Engineer: The target is a helix-turn-helix domain-containing protein from Lacticaseibacillus: MMLSLKDVREKRGYTQPELAEKVGVSQSLISQMEQGKKNGSVSTNMKLATFLGVSVEAILHGPKFTQSNNEKQEAKR

The starting antibody Fv, with heavy (HC) and light (LC) chains each numbered sequentially, is: VH: QVQLVESGGGVVQPGRSLRLSCAASGFTFSSYNMHWVRQTPDRGLEWVAIISKGGSFKFYADSVKGRFTISRDNYKNTLYLQMNSLRAEDTAVYFCARVLSRRDPSTGLAYWGQGTLVTVSS VL: DIQMTQSPSTLSASVGDRVTITCRASQSINNWLAWYQQKPGKAPKLLIYKVSSLHTGVPSRFSGSGSGTEFTLTISGLQPDDFVTYYCLQDYISSTFGQGTKVEIK

This is the structural model for those sequences.
Amino acid sequence: MMLSLKDVREKRGYTQPELAEKVGVSQSLISQMEQGKKNGSVSTNMKLATFLGVSVEAILHGPKFTQSNNEKQEAKR
Amino acid sequence: QVQLVESGGGVVQPGRSLRLSCAASGFTFSSYNMHWVRQTPDRGLEWVAIISKGGSFKFYADSVKGRFTISRDNYKNTLYLQMNSLRAEDTAVYFCARVLSRRDPSTGLAYWGQGTLVTVSS
Amino acid sequence: DIQMTQSPSTLSASVGDRVTITCRASQSINNWLAWYQQKPGKAPKLLIYKVSSLHTGVPSRFSGSGSGTEFTLTISGLQPDDFVTYYCLQDYISSTFGQGTKVEIK
Repeated sequence: MMLSLKDVREKRGYTQPELAEKVGVSQSLISQMEQGKKNGSVSTNMKLATFLGVSVEAILHGPKFTQSNNEKQEAKR
Repeated sequence: QVQLVESGGGVVQPGRSLRLSCAASGFTFSSYNMHWVRQTPDRGLEWVAIISKGGSFKFYADSVKGRFTISRDNYKNTLYLQMNSLRAEDTAVYFCARVLSRRDPSTGLAYWGQGTLVTVSS
Repeated sequence: DIQMTQSPSTLSASVGDRVTITCRASQSINNWLAWYQQKPGKAPKLLIYKVSSLHTGVPSRFSGSGSGTEFTLTISGLQPDDFVTYYCLQDYISSTFGQGTKVEIK
């Protein structure tokens, strides 16, 4: 079971700007990585993995991990 | 000082629904991830769900996925748990809990309410 | 879900003893491990977070260690108030409690 960078970031309580500041990159890069549009450098990915306390594979291959029940539950309300 | 007060527990029949509330005070509610945890004498503590501070990330234990929905109202400083399709095994004391830190990976559950009892029996 | 196997389920000891409680995860959880104490009729109390960090106000006789999949809570010099139940919690992404360890007076 793998989670996205976004899921891990939010679980750890960081906004995109806060995480970007901690690893020394732009917020735009974090946003694009979460959308799957870019990969970070080896150095950036190692900092992310270490800071977030996850394997580097979660940063490189973070397929979306959906909680689709909530989306359907909220729509029915 | 941090206070969390659960309410909404009661006795319900299997298959019915119930909504729990957790009123928060003494801190900036919208700055913290929040959790629900339940407990029975025979199974001990069981984590139920997390919601992120902004409400966009939610995650559930396998035992409740598809039946329970965690939500929050950051204007009212209130955490919710909507419990649908209740089963006998959902009988427990339900606690809400706040993480230790706003944005640090040191995410222990430092603050807890007193709990509210939910009993599911026919 | 990540399974947490906590041992022993019950531990008998005397005041002043040094005891250890172990939690084993079904997969690596890095250092996302916390320990809780719970007295009867009360909510759990955070003792240790991130494996080894003592929460504010927790006595130094409590310590934690481990990494990856195996973690221990050590109580050096048990006091009368320590004969209660202890839980580990993994908090990697989902969360899972161990089944608990009741520490009883011998």

Analyst: All the structures and binding effects here are computed, not measured.

Engineer: Compare LC Ile93Asp with the starting design, our first baseline. Which is predicted to bind more tightly?

Analyst: The baseline, so it stays. LC Ile93, in CDR-L3, rests against target Leu3. Aspartate only grazes target Met1, Leu3 and Lys11, and the binding pose shifts. A charged group probably suits this hydrophobic spot poorly.

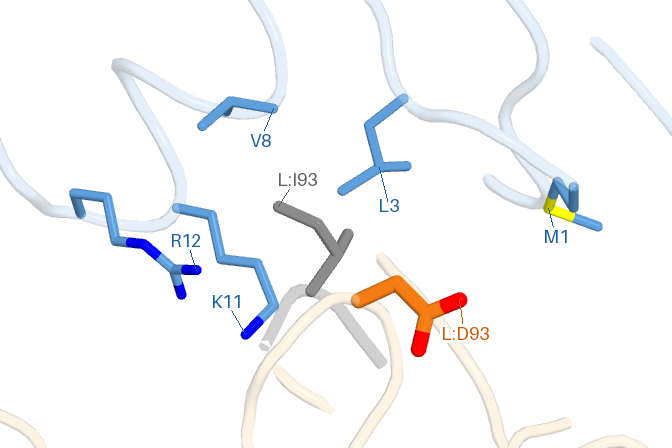
LC Ile93Asp, with the old side chain gray, the new one orange, and target residues including Met1, Leu3 and Lys11 blue. Throughout, dashed lines are the polar contacts of just the one model drawn; the text follows the consensus of the predictions, so the two can differ.

Engineer: How does HC Asp104Leu stack up against the baseline?

Analyst: Roughly level in the predictions, so it isn't kept. The aspartate in CDR-H3 hardly reaches target Arg12 and Tyr14. Leucine lies against target Tyr14 and Phe51 and forms a hydrogen bond between its backbone and that of Arg12. The contacts don't explain why this brings no gain.

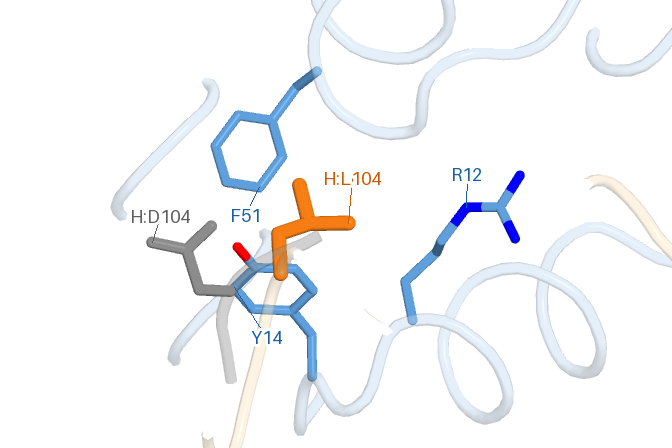
HC Asp104Leu with target Arg12, Tyr14 and Phe51.

Engineer: What's the likely effect of HC Phe59Leu?

Analyst: A predicted gain in binding, and this candidate becomes the baseline. The phenylalanine in CDR-H2 leans on target Met1 and Leu3, whereas leucine has no consistent contact at this stage. A smaller side chain may be easier to accommodate beside the target's N-terminus, but the contacts alone don't account for the gain.

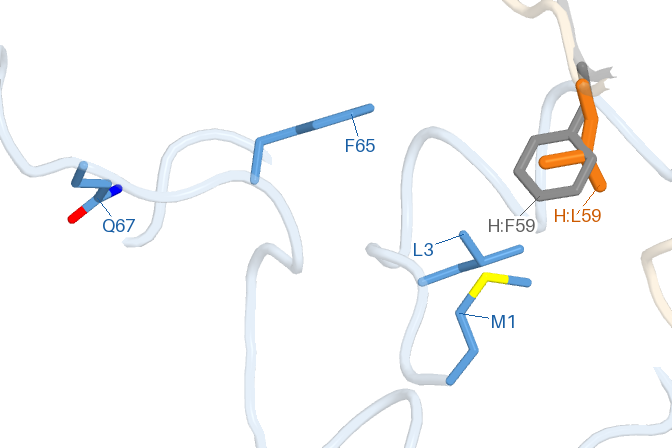
HC Phe59Leu with target Met1, Leu3, Phe65 and Gln67.

Engineer: Between HC Phe57Gly and the baseline, which is expected to bind more tightly?

Analyst: The baseline. The ring of HC Phe57, in CDR-H2, lies along a target helix at Asp7, Glu10 and Lys11. Glycine keeps the backbone hydrogen bond to Glu10 but gives up the packing, and HC Ser52 loses its hydrogen bond to that glutamate. The ring seems both to cover the helix and to steady its own loop, and it stays.

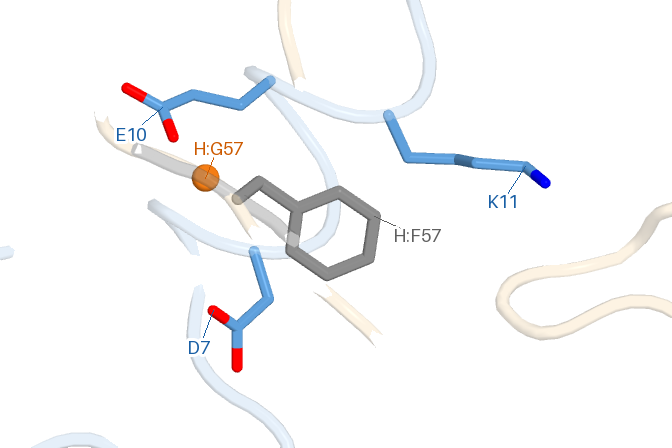
HC Phe57Gly with target Asp7, Glu10 and Lys11.

Engineer: Where does LC Trp32Phe stand against the baseline?

Analyst: Ahead on predicted binding, so it is carried forward. The tryptophan in CDR-L1 sits against target Arg12 and Gly53 and hydrogen-bonds to the Gly53 backbone. Phenylalanine keeps the packing without the bond. That bond is apparently dispensable, and the smaller ring may fit more comfortably.

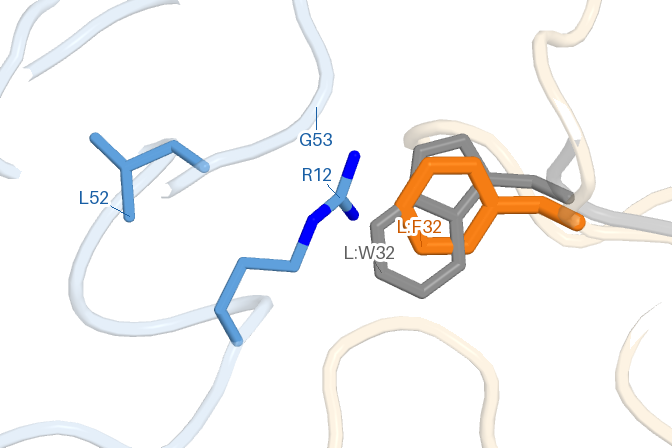
LC Trp32Phe with target Arg12, Leu52 and Gly53.

Engineer: What should we expect from HC Pro105Leu?

Analyst: No real change in predicted binding, so proline stays. In this baseline the CDR-H3 proline touches target Arg12, while leucine also reaches Tyr14, Phe51 and Leu52. The wider hydrophobic contact may be offset by losing proline's restraint on the loop.

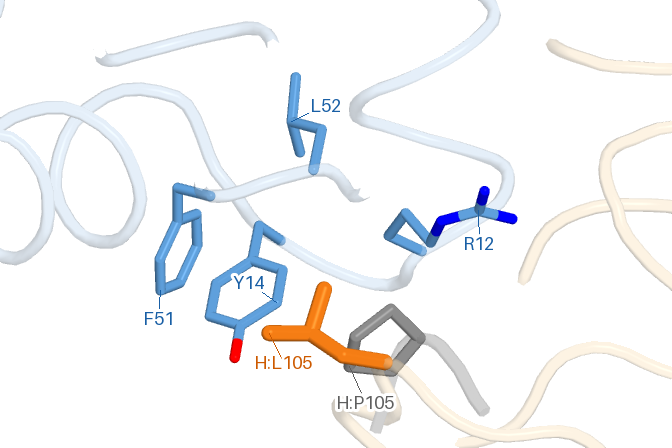
HC Pro105Leu with target Arg12, Tyr14, Phe51 and Leu52.

Engineer: Compare HC Ser101Pro/LC Ile93Tyr with the baseline. Which is modelled to bind more tightly?

Analyst: The candidate, and both mutations join the baseline. LC Ile93 touches target Leu3 and Val8, and tyrosine extends that to Met1, Met2 and Val54. HC position 101, in CDR-H3, has no lasting contact as either residue, though proline could stiffen the loop. Elsewhere, HC Lys53 gains a salt bridge to target Glu18 and HC Pro105 reaches target Phe51, while HC Arg103 loses its packing against target Tyr14 and Glu18. Fuller coverage of the hydrophobic patch is a plausible reason, but neither mutation can be credited alone.

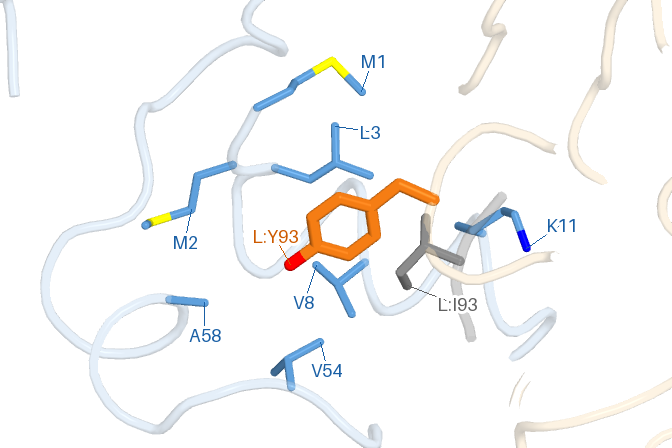
LC Ile93Tyr with target residues including Met1, Met2, Leu3, Val8 and Val54.

Engineer: How does HC Phe57Gly/LC Tyr93Phe measure up?

Analyst: Far behind the baseline in the predictions, so both are dropped. Glycine again strips away the packing along the target helix. LC Phe93 keeps target Leu3 and gains a backbone hydrogen bond to Lys11, but loses Met1, Met2, Val8 and Val54. The drop exceeds that for HC Phe57Gly alone, hinting that the tyrosine hydroxyl helps position the ring, although the baselines differ.

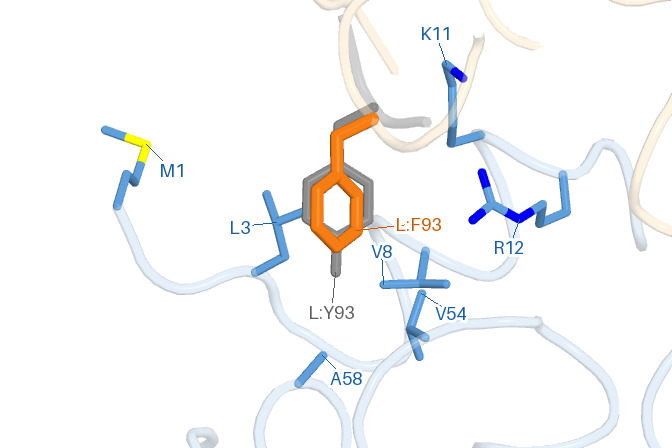
LC Tyr93Phe with target residues including Met1, Leu3, Val8, Lys11 and Val54.

Engineer: What's the likely effect of HC Arg103Pro?

Analyst: A predicted loss, so arginine stays. This CDR-H3 arginine now only brushes target Tyr14 and Lys22. Proline makes a backbone hydrogen bond to Tyr14, but packing is lost between HC Pro105 and target Phe51, and between HC Ser52 and target Glu10. Proline here may force a less suitable loop shape.

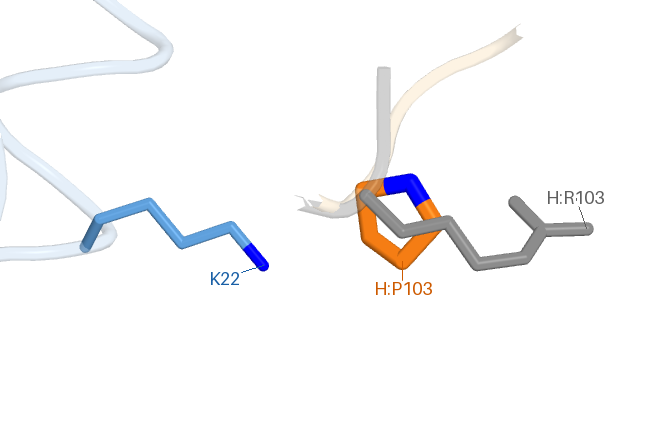
HC Arg103Pro with target Lys22.

Engineer: Which is predicted to hold the target more tightly, HC Lys53Asn/HC Arg102Leu or the baseline?

Analyst: The baseline, by a wide margin. HC Lys53, in CDR-H2, hydrogen-bonds to the backbone of target Gly13 and pairs with Glu18, while asparagine makes no stable contact. HC Arg102, in CDR-H3, hydrogen-bonds to the backbone of target Lys11 and Arg12 and rests against Arg12 and Gly13. Leucine retains only the Gly13 contact. Long, positive side chains probably suit the carbonyls at this helix end, but the loss can't be apportioned between the mutations. Neither is kept.

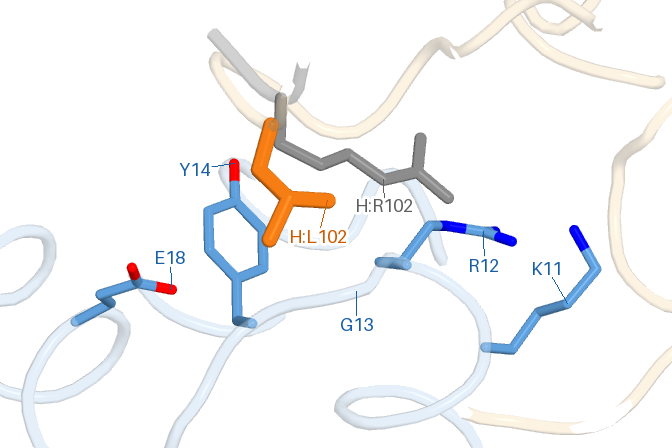
HC Arg102Leu with target residues including Lys11, Arg12 and Gly13.

Engineer: How does LC Asp91Ile stack up against the baseline?

Analyst: Far behind on computed binding, and it is set aside. LC Asp91, in CDR-L3, forms a salt bridge with target Lys11. Isoleucine hydrogen-bonds through its backbone to Lys11, as aspartate does, and also to target Arg12, but it cannot pair with the charge. Leaving that lysine without its partner is probably costly.

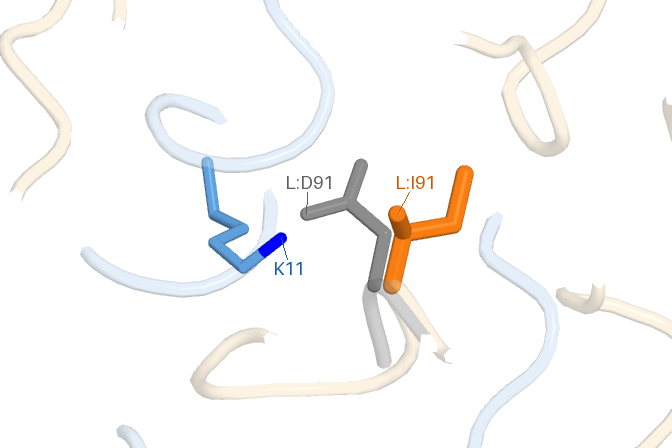
LC Asp91Ile with target Lys11.

Engineer: What is HC Asp104Val/LC Phe32Tyr likely to do?

Analyst: It is predicted to weaken binding, so the baseline holds. HC position 104 only skims target Tyr14 as either residue. LC Tyr32 keeps the packing against target Arg12 and Gly53 and adds hydrogen bonds to Arg12 and the Leu52 backbone. These contacts don't explain the loss, and either mutation could be responsible.

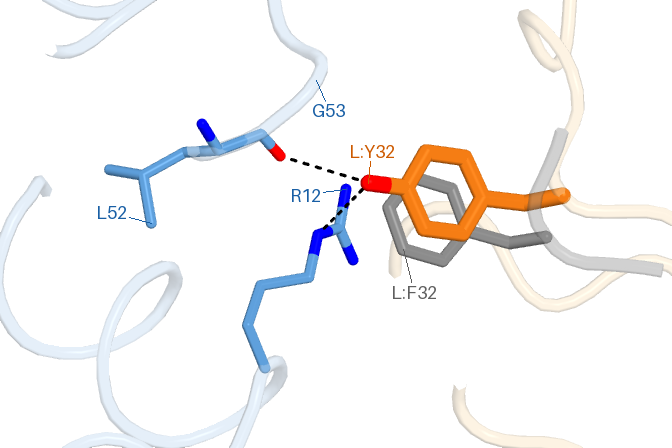
LC Phe32Tyr with target Arg12, Leu52 and Gly53.

Engineer: Compare LC Asn30Tyr/LC Tyr92Ser with the baseline. Which is expected to bind more tightly?

Analyst: The baseline, by a long way, so neither is adopted. In CDR-L1, LC Tyr30 trades asparagine's hydrogen bond to the target Gly53 backbone for one to the Val54 backbone, and touches Val54. In CDR-L3, LC Ser92 keeps the hydrogen bonds to target Arg12 and Gly53 but loses the ring's contact with Val54. The pose shifts, parting HC Ile50 from target Lys11 and LC Tyr93 from target Val8. The LC Tyr92 ring may help seat the antibody, though this candidate doesn't isolate it.

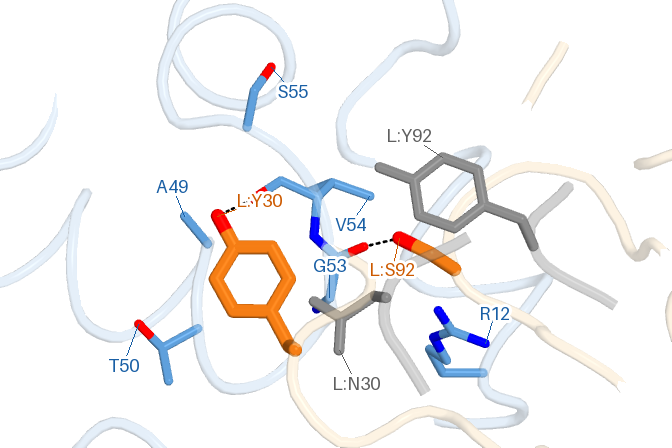
LC Asn30Tyr/LC Tyr92Ser with target residues including Arg12, Gly53, Val54 and Ser55.

Engineer: Where does HC Lys53Tyr/HC Ser56Asn stand against the baseline?

Analyst: About level in predicted binding, and it isn't carried forward. HC Tyr53 gives up lysine's bonds to target Gly13 and Glu18, but spreads over Glu10, Gly13, Tyr14 and Thr15 and hydrogen-bonds to Arg9 and the Tyr14 backbone. In the same loop, HC Asn56 loses serine's hydrogen bond to target Glu10, making only glancing contact there and at Lys6. The gains and losses may cancel.

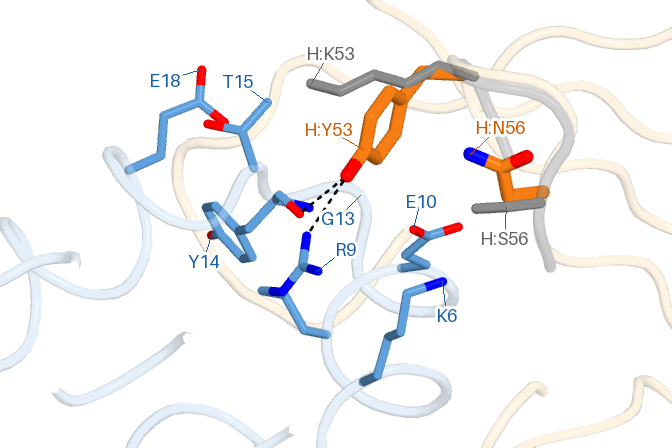
HC Lys53Tyr/HC Ser56Asn with target residues including Arg9, Glu10, Gly13, Tyr14 and Glu18.

Engineer: What's the likely effect of LC Asp91Glu?

Analyst: A large predicted loss, so aspartate stays. Glutamate keeps the charge and the backbone hydrogen bond to target Lys11, yet the salt bridge disappears. LC Tyr93 also loses target Val8, as it does with LC Asp91Ile. The extra methylene probably puts the carboxylate out of position, so length seems to matter as well as charge.

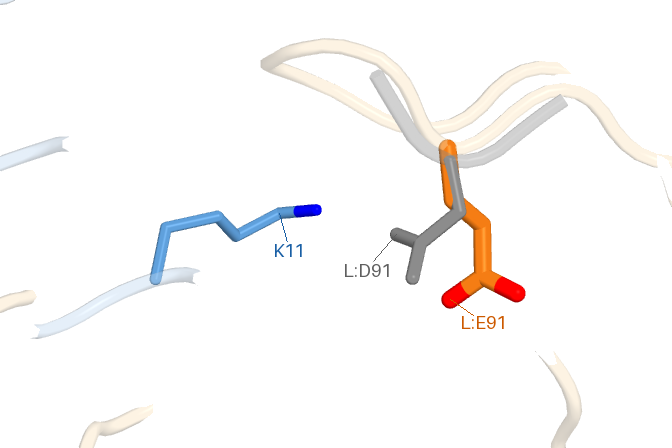
LC Asp91Glu with target Lys11.

Engineer: Which design is best overall?

Analyst: The one carrying HC Phe59Leu/HC Ser101Pro/LC Trp32Phe/LC Ile93Tyr. It is predicted to bind far better than the start, with a confidently modelled interface: VH: QVQLVESGGGVVQPGRSLRLSCAASGFTFSSYNMHWVRQTPDRGLEWVAIISKGGSFKLYADSVKGRFTISRDNYKNTLYLQMNSLRAEDTAVYFCARVLPRRDPSTGLAYWGQGTLVTVSS VL: DIQMTQSPSTLSASVGDRVTITCRASQSINNFLAWYQQKPGKAPKLLIYKVSSLHTGVPSRFSGSGSGTEFTLTISGLQPDDFVTYYCLQDYYSSTFGQGTKVEIK

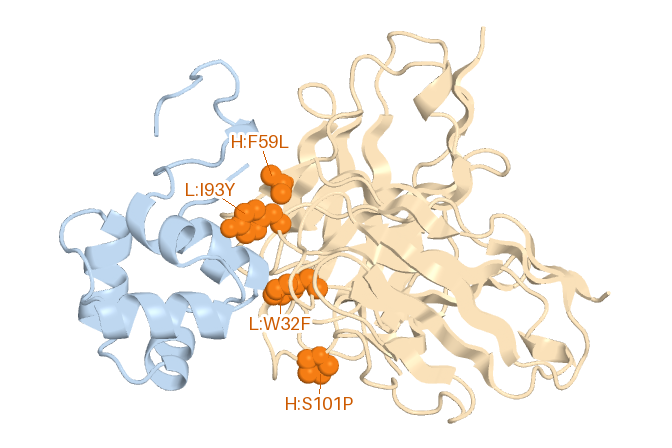
The whole final complex, with the target pale blue, the binder pale orange, and side chains that differ from the start as orange spheres.

Engineer: What does this target want from a binder?

Analyst: The predictions favor well-placed polar partners around target Glu10 to Gly13. LC position 91 needs aspartate to pair with target Lys11. HC Ser52 and Ser56 offer hydroxyls to target Glu10, while HC Asn33, Lys53 and Arg102 hydrogen-bond to the target backbone. Tyrosine appears tolerable at HC position 53, at least alongside HC Asn56.

They also favor aromatic packing around that core: HC Phe57 along the helix, LC Phe32 against target Arg12 and Gly53, LC Tyr92 on target Val54, and LC Tyr93, introduced together with HC Pro101, over the hydrophobic N-terminal patch. Leucine is preferred to phenylalanine at HC position 59.

They argue against aspartate at LC position 93, glycine at HC 57, proline at HC 103, and isoleucine or even glutamate at LC 91. Extra contact alone is a poor guide, since leucine at HC 104 or 105 touches more of the target with no predicted gain.